Substitutions in a nanobody designed against SdhE

The target is FAD assembly factor SdhE: MTAVNTSTFSHQSDPHRRARLRWRARRGLLENDIIVERFFNRYETELSDDDVGALTQLFELPDNDLMDLLLARKEPEGALDVPSVRHVLSLLRAV

The starting nanobody, numbered sequentially like the target rather than by an antibody scheme, is: EVQLVESGGGTVQPGGSLRLSCEVSGTGFTIIEMGWDRQAPGKQRELVATIQSNGRINYADSVKGRFAISRDKDKNTVYLEMNNLKPEDTAVYYCDVLTWNLGLGPYPESWGQGTQVTVSS

Modelled complex:
């Protein structure tokens, strides 16, 4: 009855997974979309699995919260105040 | 582990409608995103529509305005309402989920056996 296929390959080994991350990052706010597109154009093929996890946490934020972080209006707090999130955020801010 | 049951496919005439559903069950994971991919014969699998756990929805440009994805909040069931179907929508449609599962590396992607959608005159 239930049949499932599962990919546990690294992010970089699967073009579909890479496209899916970019798909998930689309926000609909122009400033966010410009920054995110520059980021993926520069870094898409260099992201580690830890980077992907941190980006996924950031991309689950409401659009205005993500915007504030990208524009350095605020810094990561609580669960987001971890080295992996600070790392990818620094890359996002520099593009 | 993730378990997926896809249903709702079939054969319709151009302009017709179908409703796909996918029930996702299992334990040991958190669903980040649910959605649908499709693969036509001889083509690569492509994303069709997704709904994230935070409610954000994305569509492929080729289906925007014709397809609607939705989720049952009480269970992990995702639906794809497909309207104004065209021959180019003919494909096997896969329910596709992205999960958070510590210990499996990057977020695992799981998909089912697929359900055939055929649009022919």
């Amino acid at each position: 009855m239930t049949a499932v296929n599962t990919s546990t390959f690294s992010h970089q080994s699967d073009p579909h997974r890479r496209a899916r991350l970019r798909w998930r990052a689309r926000r609909g706010l122009l400033e966010n979309d410009i920054i995110v597109e520059r980021f993926f154009n520069r870094y898409e093929t260099e992201l580690s699995d830890d980077d992907v996890g941190a980006l996924t946490q950031l991309f689950e934020l409401p659009d205005n919260d993500l915007m504030d972080l990208l524009l350095a209006r605020k810094e990561p707090e609580g669960a987001l105040d971890v080295p992996s999130v600070r790392h990818v955020l620094s890359l996002l801010r520099a593009v | 582990e993730v378990q997926l049951v896809e249903s709702g496919g079939g054969t319709v005439q151009p302009g017709g409608s179908l409703r796909l559903s996918c029930e996702v069950s299992g334990t040991g994971f958190t669903i980040i995103e649910m959605g649908w991919d499709r693969q036509a014969p001889g083509k690569q699998r492509e994303l069709v529509a997704t709904i994230q756990s935070n409610g954000r929805i994305n569509y492929a440009d080729s289906v925007k305005g014709r397809f609607a994805i939705s989720r049952d909040k009480d269970k992990n069931t995702v639906y794809l309402e497909m309207n104004n179907l065209k021959p180019e929508d003919t494909a096997v449609y896969y329910c596709d989920v992205l999960t958070w599962n510590l210990g499996l590396g990057p977020y695992p992607e799981s998909w089912g056996q697929g359900t055939q959608v055929t649009v022919s005159s």

All structures and changes in binding described here are predictions, not measurements.

Round 1. Leu98Gln, in the binder's CDR3, is predicted to be harmless. It trades a hydrophobic side chain for a polar one, but neither version docks convincingly, so there are no contacts to compare. The starting design remains the parent sequence.

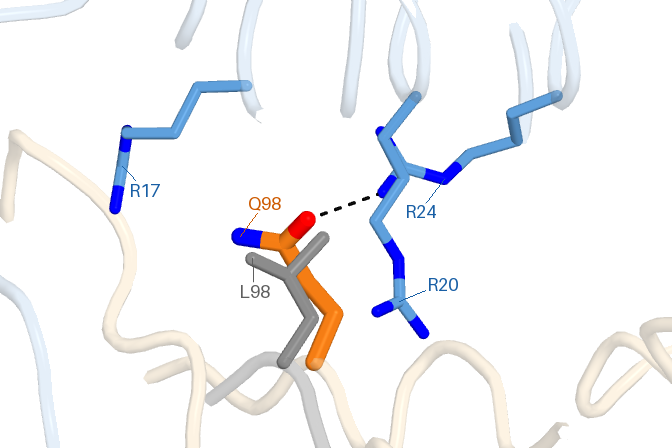
Leu98Gln with the target's Arg17, Arg20 and Arg24; close-ups show the old side chain in gray, the new one in orange and target residues in blue. In every panel, a dashed line is a polar contact in that particular model; a bond that most other predictions lack is treated as absent in the text.

Round 2. Asp96Glu/Tyr107Phe, both in CDR3, leaves predicted binding about where it was. One substitution lengthens an acid and the other removes an aromatic hydroxyl. The binder's placement stays uncertain, and neither is kept.

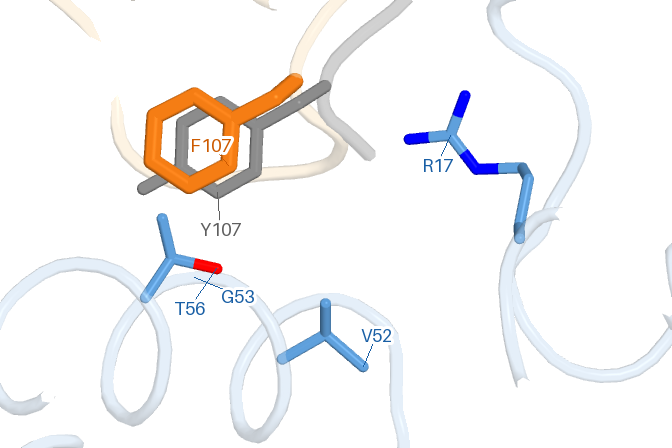
Tyr107Phe with the target's Arg17, Val52, Gly53 and Thr56.

Round 3. Glu33Gln/Ser53Asp underperforms in silico and is dropped. The pair removes a negative charge from CDR1 and adds one to CDR2. Without a reliable pose, contacts cannot explain the loss, and either substitution could be responsible.

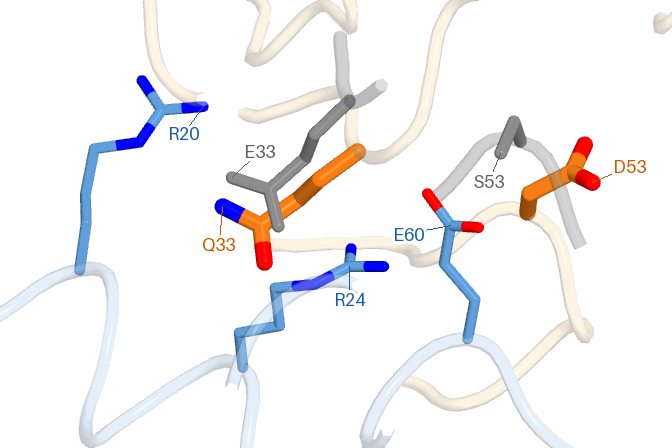
Glu33Gln/Ser53Asp with the target's Arg20, Arg24 and Glu60.

Round 4. Glu109Asp makes no appreciable predicted difference. This CDR3 acid keeps its charge and loses one carbon of reach, while the docking remains unresolved. The parent sequence stands.

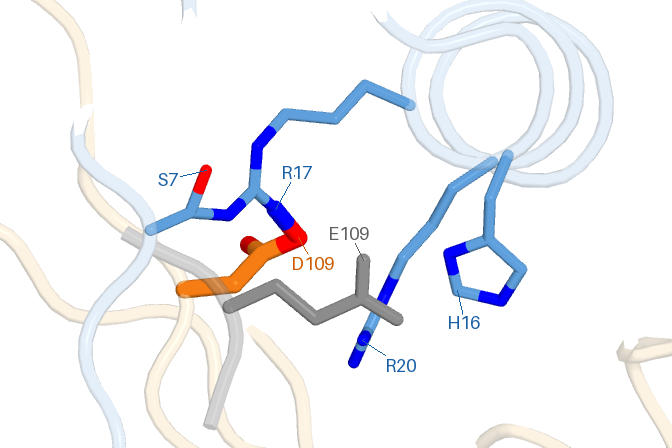
Glu109Asp with the target's Ser7, His16, Arg17 and Arg20.

Round 5. Leu98Trp is predicted to weaken binding and is discarded. Since glutamine was tolerated here, the bulk of the indole ring may be the problem, although there is no trustworthy pose in which to check for crowding.

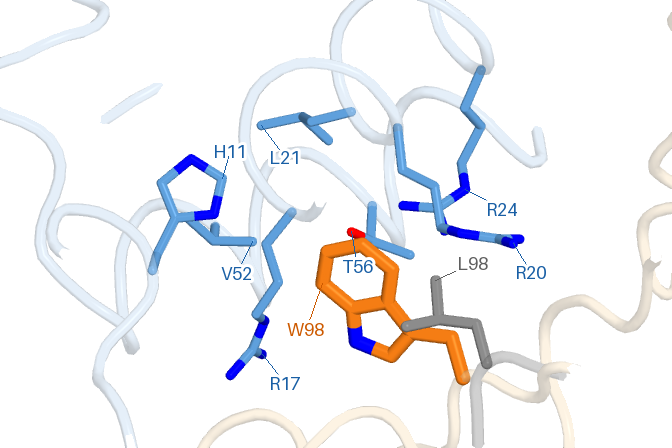
Leu98Trp with target residues including Arg17, Arg20, Leu21 and Arg24.

Round 6. Ile32Leu/Asn58Arg is neutral in silico. It reshapes a hydrophobic side chain in CDR1 and adds a positive charge to CDR2, without settling the binder onto any definite site. Neither substitution is carried forward.

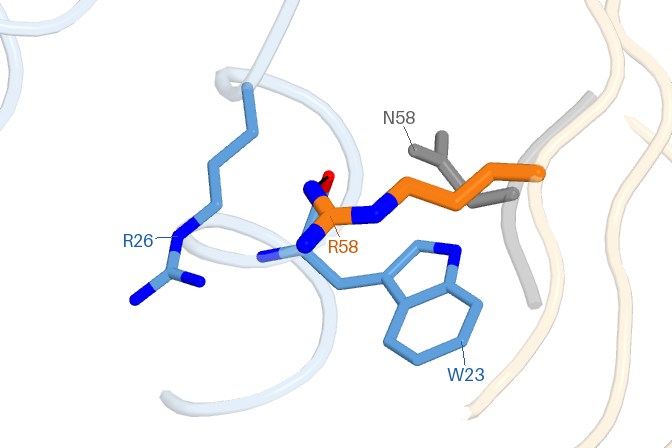
Asn58Arg with the target's Trp23 and Arg26.

Round 7. Tyr59Glu brings neither a predicted gain nor a loss, and is not kept. Replacing a CDR2 aromatic ring with an acid is a substantial chemical change, but with the pose still undefined, this tie says little about the position.

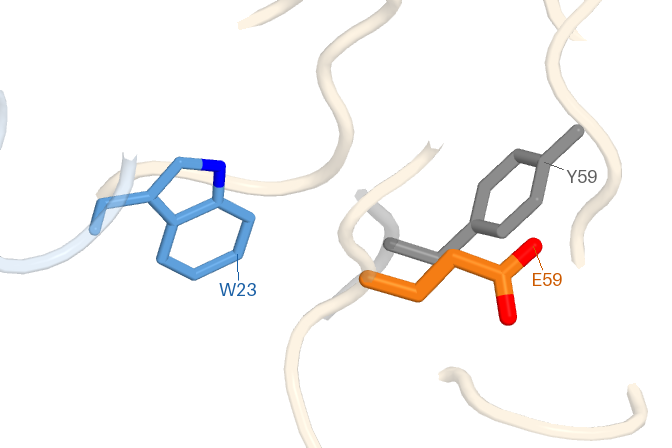
Tyr59Glu with the target's Trp23.

Round 8. Gln52Arg/Pro108Val is predicted to be harmful, so the parent sequence stays. CDR2 acquires a positive charge and CDR3 loses a proline's backbone restraint. No dependable contacts are available to show which matters.

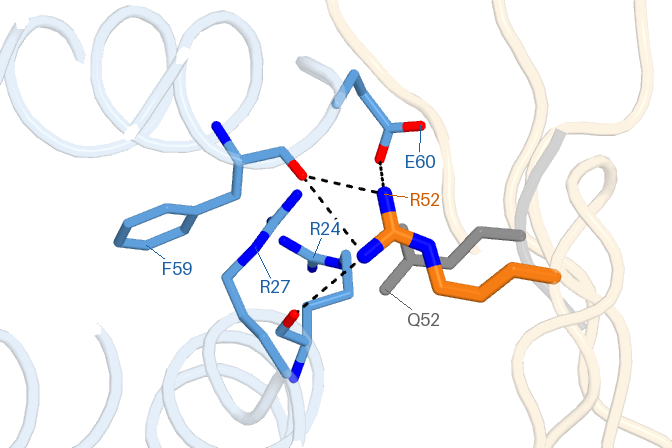
Gln52Arg with the target's Arg24, Arg27, Phe59 and Glu60.

Round 9. Thr30Arg, in CDR1, gives a predicted gain and joins the parent sequence. The binder now adopts a credible pose, in which Arg30 forms a salt bridge with Glu60 on a target helix. Threonine is short and uncharged, whereas arginine has both the reach and the charge to pair with a carboxylate. That pairing plausibly anchors the complex.

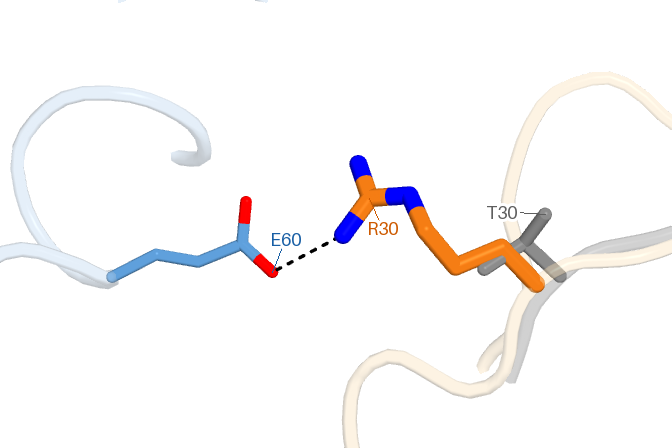
Thr30Arg with the target's Glu60.

Round 10. Gln52Met/Asn54Asp, both in CDR2, is predicted to be harmless and is not adopted. Met52 still lies against the target's Arg24 but cannot make glutamine's hydrogen bond to that residue's backbone. Asp54 gives up asparagine's hydrogen bond to the backbone of target Glu60 and finds no lasting partner. Among other shifts, the binder's Glu33 gains a salt bridge to target Arg24, which may offset these losses.

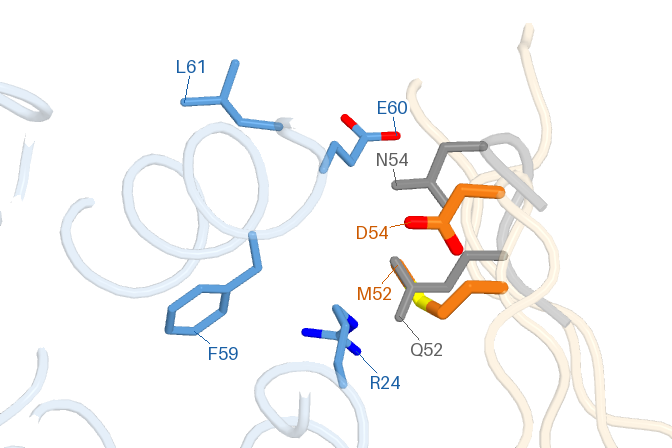
Gln52Met/Asn54Asp with the target's Arg24, Phe59, Glu60 and Leu61.

Round 11. Asn58Arg, this time alone, outperforms the parent sequence in silico and is kept. Asparagine only rested against the target's Trp23. Arginine retains that contact, hydrogen-bonds to the Trp23 backbone and also packs against target Arg26, despite their shared positive charge. Elsewhere, the binder's Asp96 gains hydrogen bonds to target His16 and Arg20, while Glu109 and Ser110 each lose one to the target.

The longer side chain's extra contacts seem to outweigh the repulsion. The tie in round 6 may reflect the absence of Arg30 or the presence of Leu32, so a substitution's effect should be read in its context.

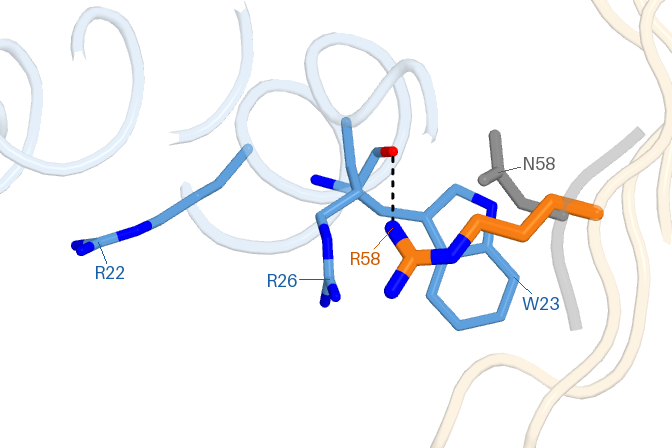
Asn58Arg with the target's Arg22, Trp23 and Arg26.

Round 12. Glu109Asp, now in a docked binder, again leaves predicted binding essentially unchanged. The shorter acid preserves the salt bridge to target Arg20, but loses its packing there and a backbone hydrogen bond to target Ser7. The binder's Trp111 and Gly112 also let go of target Asn5. Charge may matter more here than these contacts with the target's N-terminal stretch. Glu109 stays.

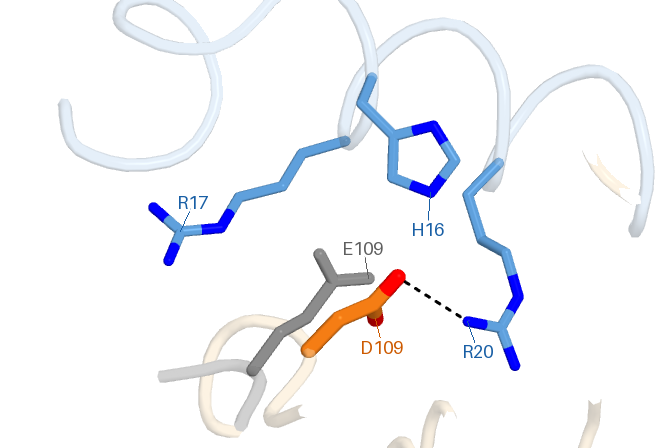
Glu109Asp with the target's His16, Arg17 and Arg20.

Round 13. Arg30Met produces a large predicted loss and is rejected. Methionine is long and flexible, like arginine, but cannot form the salt bridge to target Glu60, and the whole pose becomes uncertain again. Both uncharged residues tried here, threonine and methionine, leave the docking unresolved, which suggests that the positive charge is what counts.

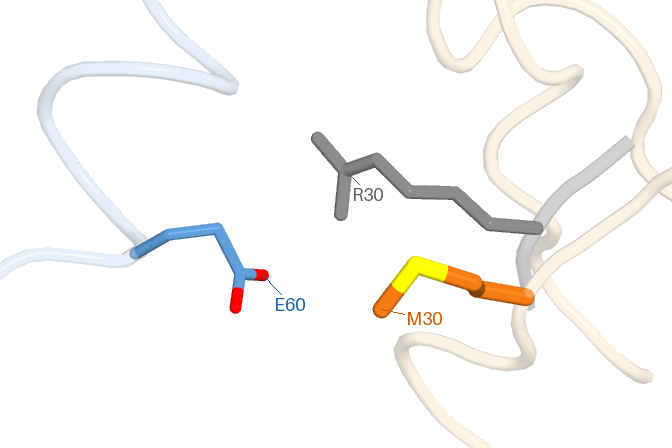
Arg30Met with the target's Glu60.

Round 14. Asn54Asp/Arg56Tyr, both in CDR2, is predicted to strengthen binding greatly, and both enter the parent sequence. Arg56 had a salt bridge to target Asp63 but pressed against the like-charged Arg27 in a target loop. Tyr56 gives up that bridge, keeps the packing and hydrogen-bonds to the Arg27 backbone. Asp54 exchanges a hydrogen bond to the target's Glu60 backbone for a salt bridge with Arg27, and the binder's Gln52 gains a hydrogen bond to the same arginine.

A repulsive neighbor thus appears to give way to a complementary set of partners. Asp54 had no such bridge in round 10, alongside Met52 and Arg56, so the two substitutions may cooperate, but neither is tested alone.

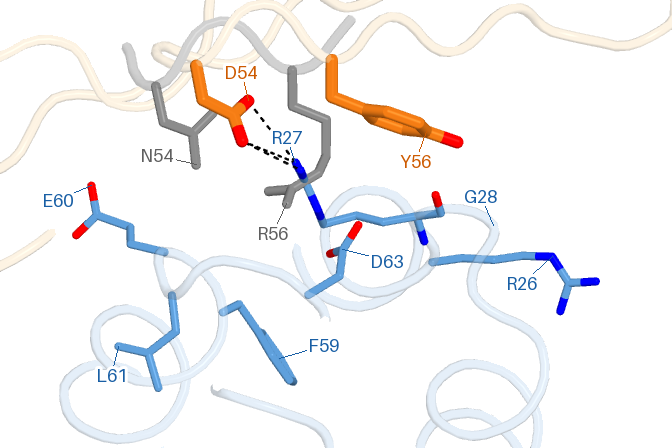
Asn54Asp/Arg56Tyr with target residues including Arg26, Arg27, Glu60 and Asp63.

Round 15. Gly28Asn/Pro106Gly is predicted to be helpful, and both are carried forward. Position 28, in CDR1, has no persistent target contact before or after. In CDR3, Gly106 loses proline's packing on target Gly53 and Thr56, and Trp100 leaves target Thr56 and Gln57. Meanwhile the binder's Gln3 picks up target Val4, and its Asp37 and Leu47 settle against target His16. The substituted residues' own contacts do not explain the gain; altered loop flexibility might let the binder seat differently.

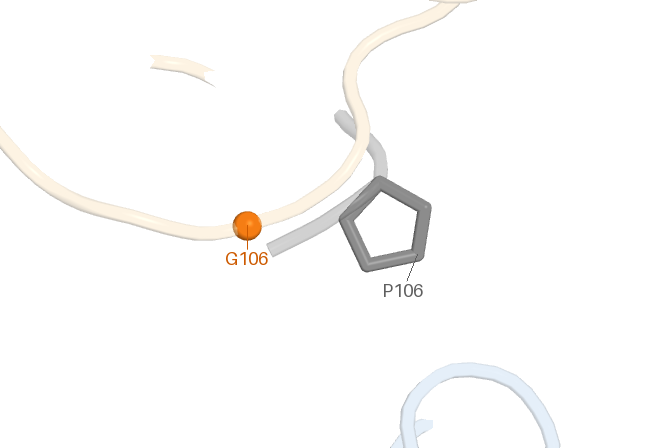
Pro106Gly, with the old binder laid onto the new pose and no target residue near enough to draw.

Round 16. Arg58Glu/Asp96Gln underperforms badly in silico and is dropped. In CDR2, Glu58 turns the repulsion from target Arg26 into a salt bridge but loses the hydrogen bond to the target's Trp23 backbone. In CDR3, Gln96 still packs on and hydrogen-bonds to target Arg20, but lacks aspartate's salt bridge to it and hydrogen bond to target His16. The binder's Tyr56 and Glu109 also lose hydrogen bonds. New salt bridges, including one from its Asp37 to target Arg20, apparently do not compensate.

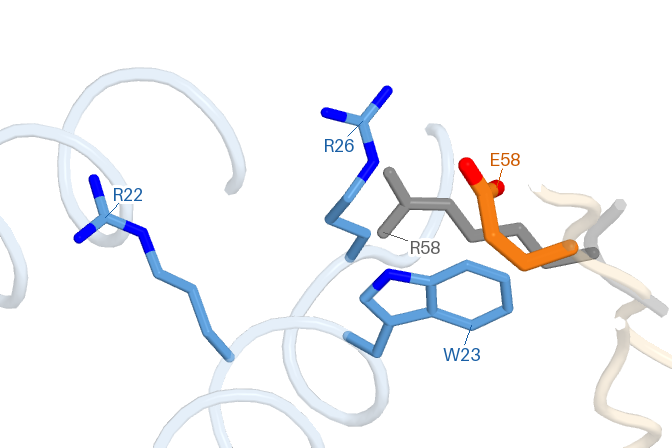
Arg58Glu with the target's Arg22, Trp23 and Arg26.

Round 17. Arg58Ile/Asp96Ser is predicted to weaken binding sharply, leaving the parent sequence unchanged. Ile58 keeps only the packing on target Trp23, and Ser96 only a hydrogen bond to target Arg20. Backbone hydrogen bonds from the binder's Glu109 and Trp111 to the target's N-terminal stretch also disappear. As in round 16, the hydrogen bond to the Trp23 backbone and the acid at 96 go together, so their contributions cannot be separated.

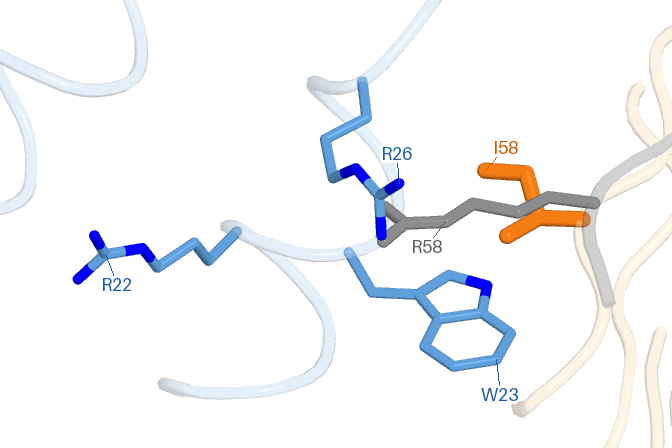
Arg58Ile with the target's Arg22, Trp23 and Arg26.

The best design is the parent sequence from round 15, carrying Gly28Asn/Thr30Arg/Asn54Asp/Arg56Tyr/Asn58Arg/Pro106Gly. It has a confidently modelled interface and far outperforms the starting design in silico.

Its sequence is: EVQLVESGGGTVQPGGSLRLSCEVSGTNFRIIEMGWDRQAPGKQRELVATIQSDGYIRYADSVKGRFAISRDKDKNTVYLEMNNLKPEDTAVYYCDVLTWNLGLGGYPESWGQGTQVTVSS

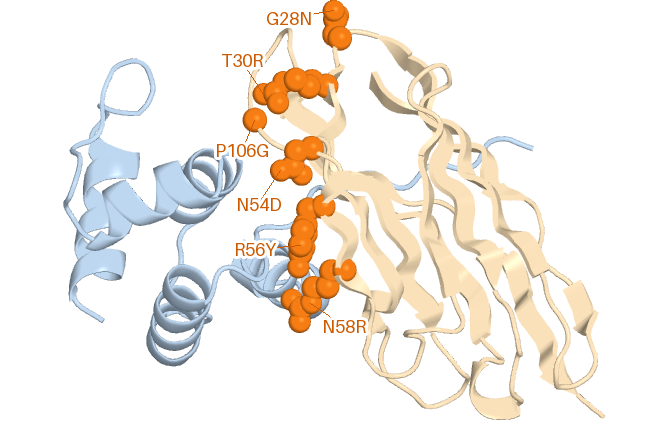
The final complex, with the target in pale blue, the binder in pale orange and side chains that differ from the start as orange spheres.

Against SdhE, the predictions favor a binder that matches charges locally. The clearest preference is for arginine at binder position 30, facing the target's Glu60. Around target Arg27, they favor an acid at 54 together with tyrosine at 56. At 58, they favor arginine, a long hydrogen-bond donor that can pack on target Trp23 and bond to its backbone.

The target's basic helix is met by the binder's acids: Glu33 and Asp96 pair with Arg20, and Glu109 with Arg17, although aspartate was also tolerated at 109. The binder's Leu47 and Leu98 supply hydrophobic packing against this helix, while framework residues around Trp111 hold the target's N-terminal stretch.

The predictions argue against removing the charge at binder position 30, or replacing Arg58 and Asp96 together, even for a new salt bridge. More tentatively, because they were tried before any pose was established, they also disfavor tryptophan at 98 and the pairs Glu33Gln/Ser53Asp and Gln52Arg/Pro108Val.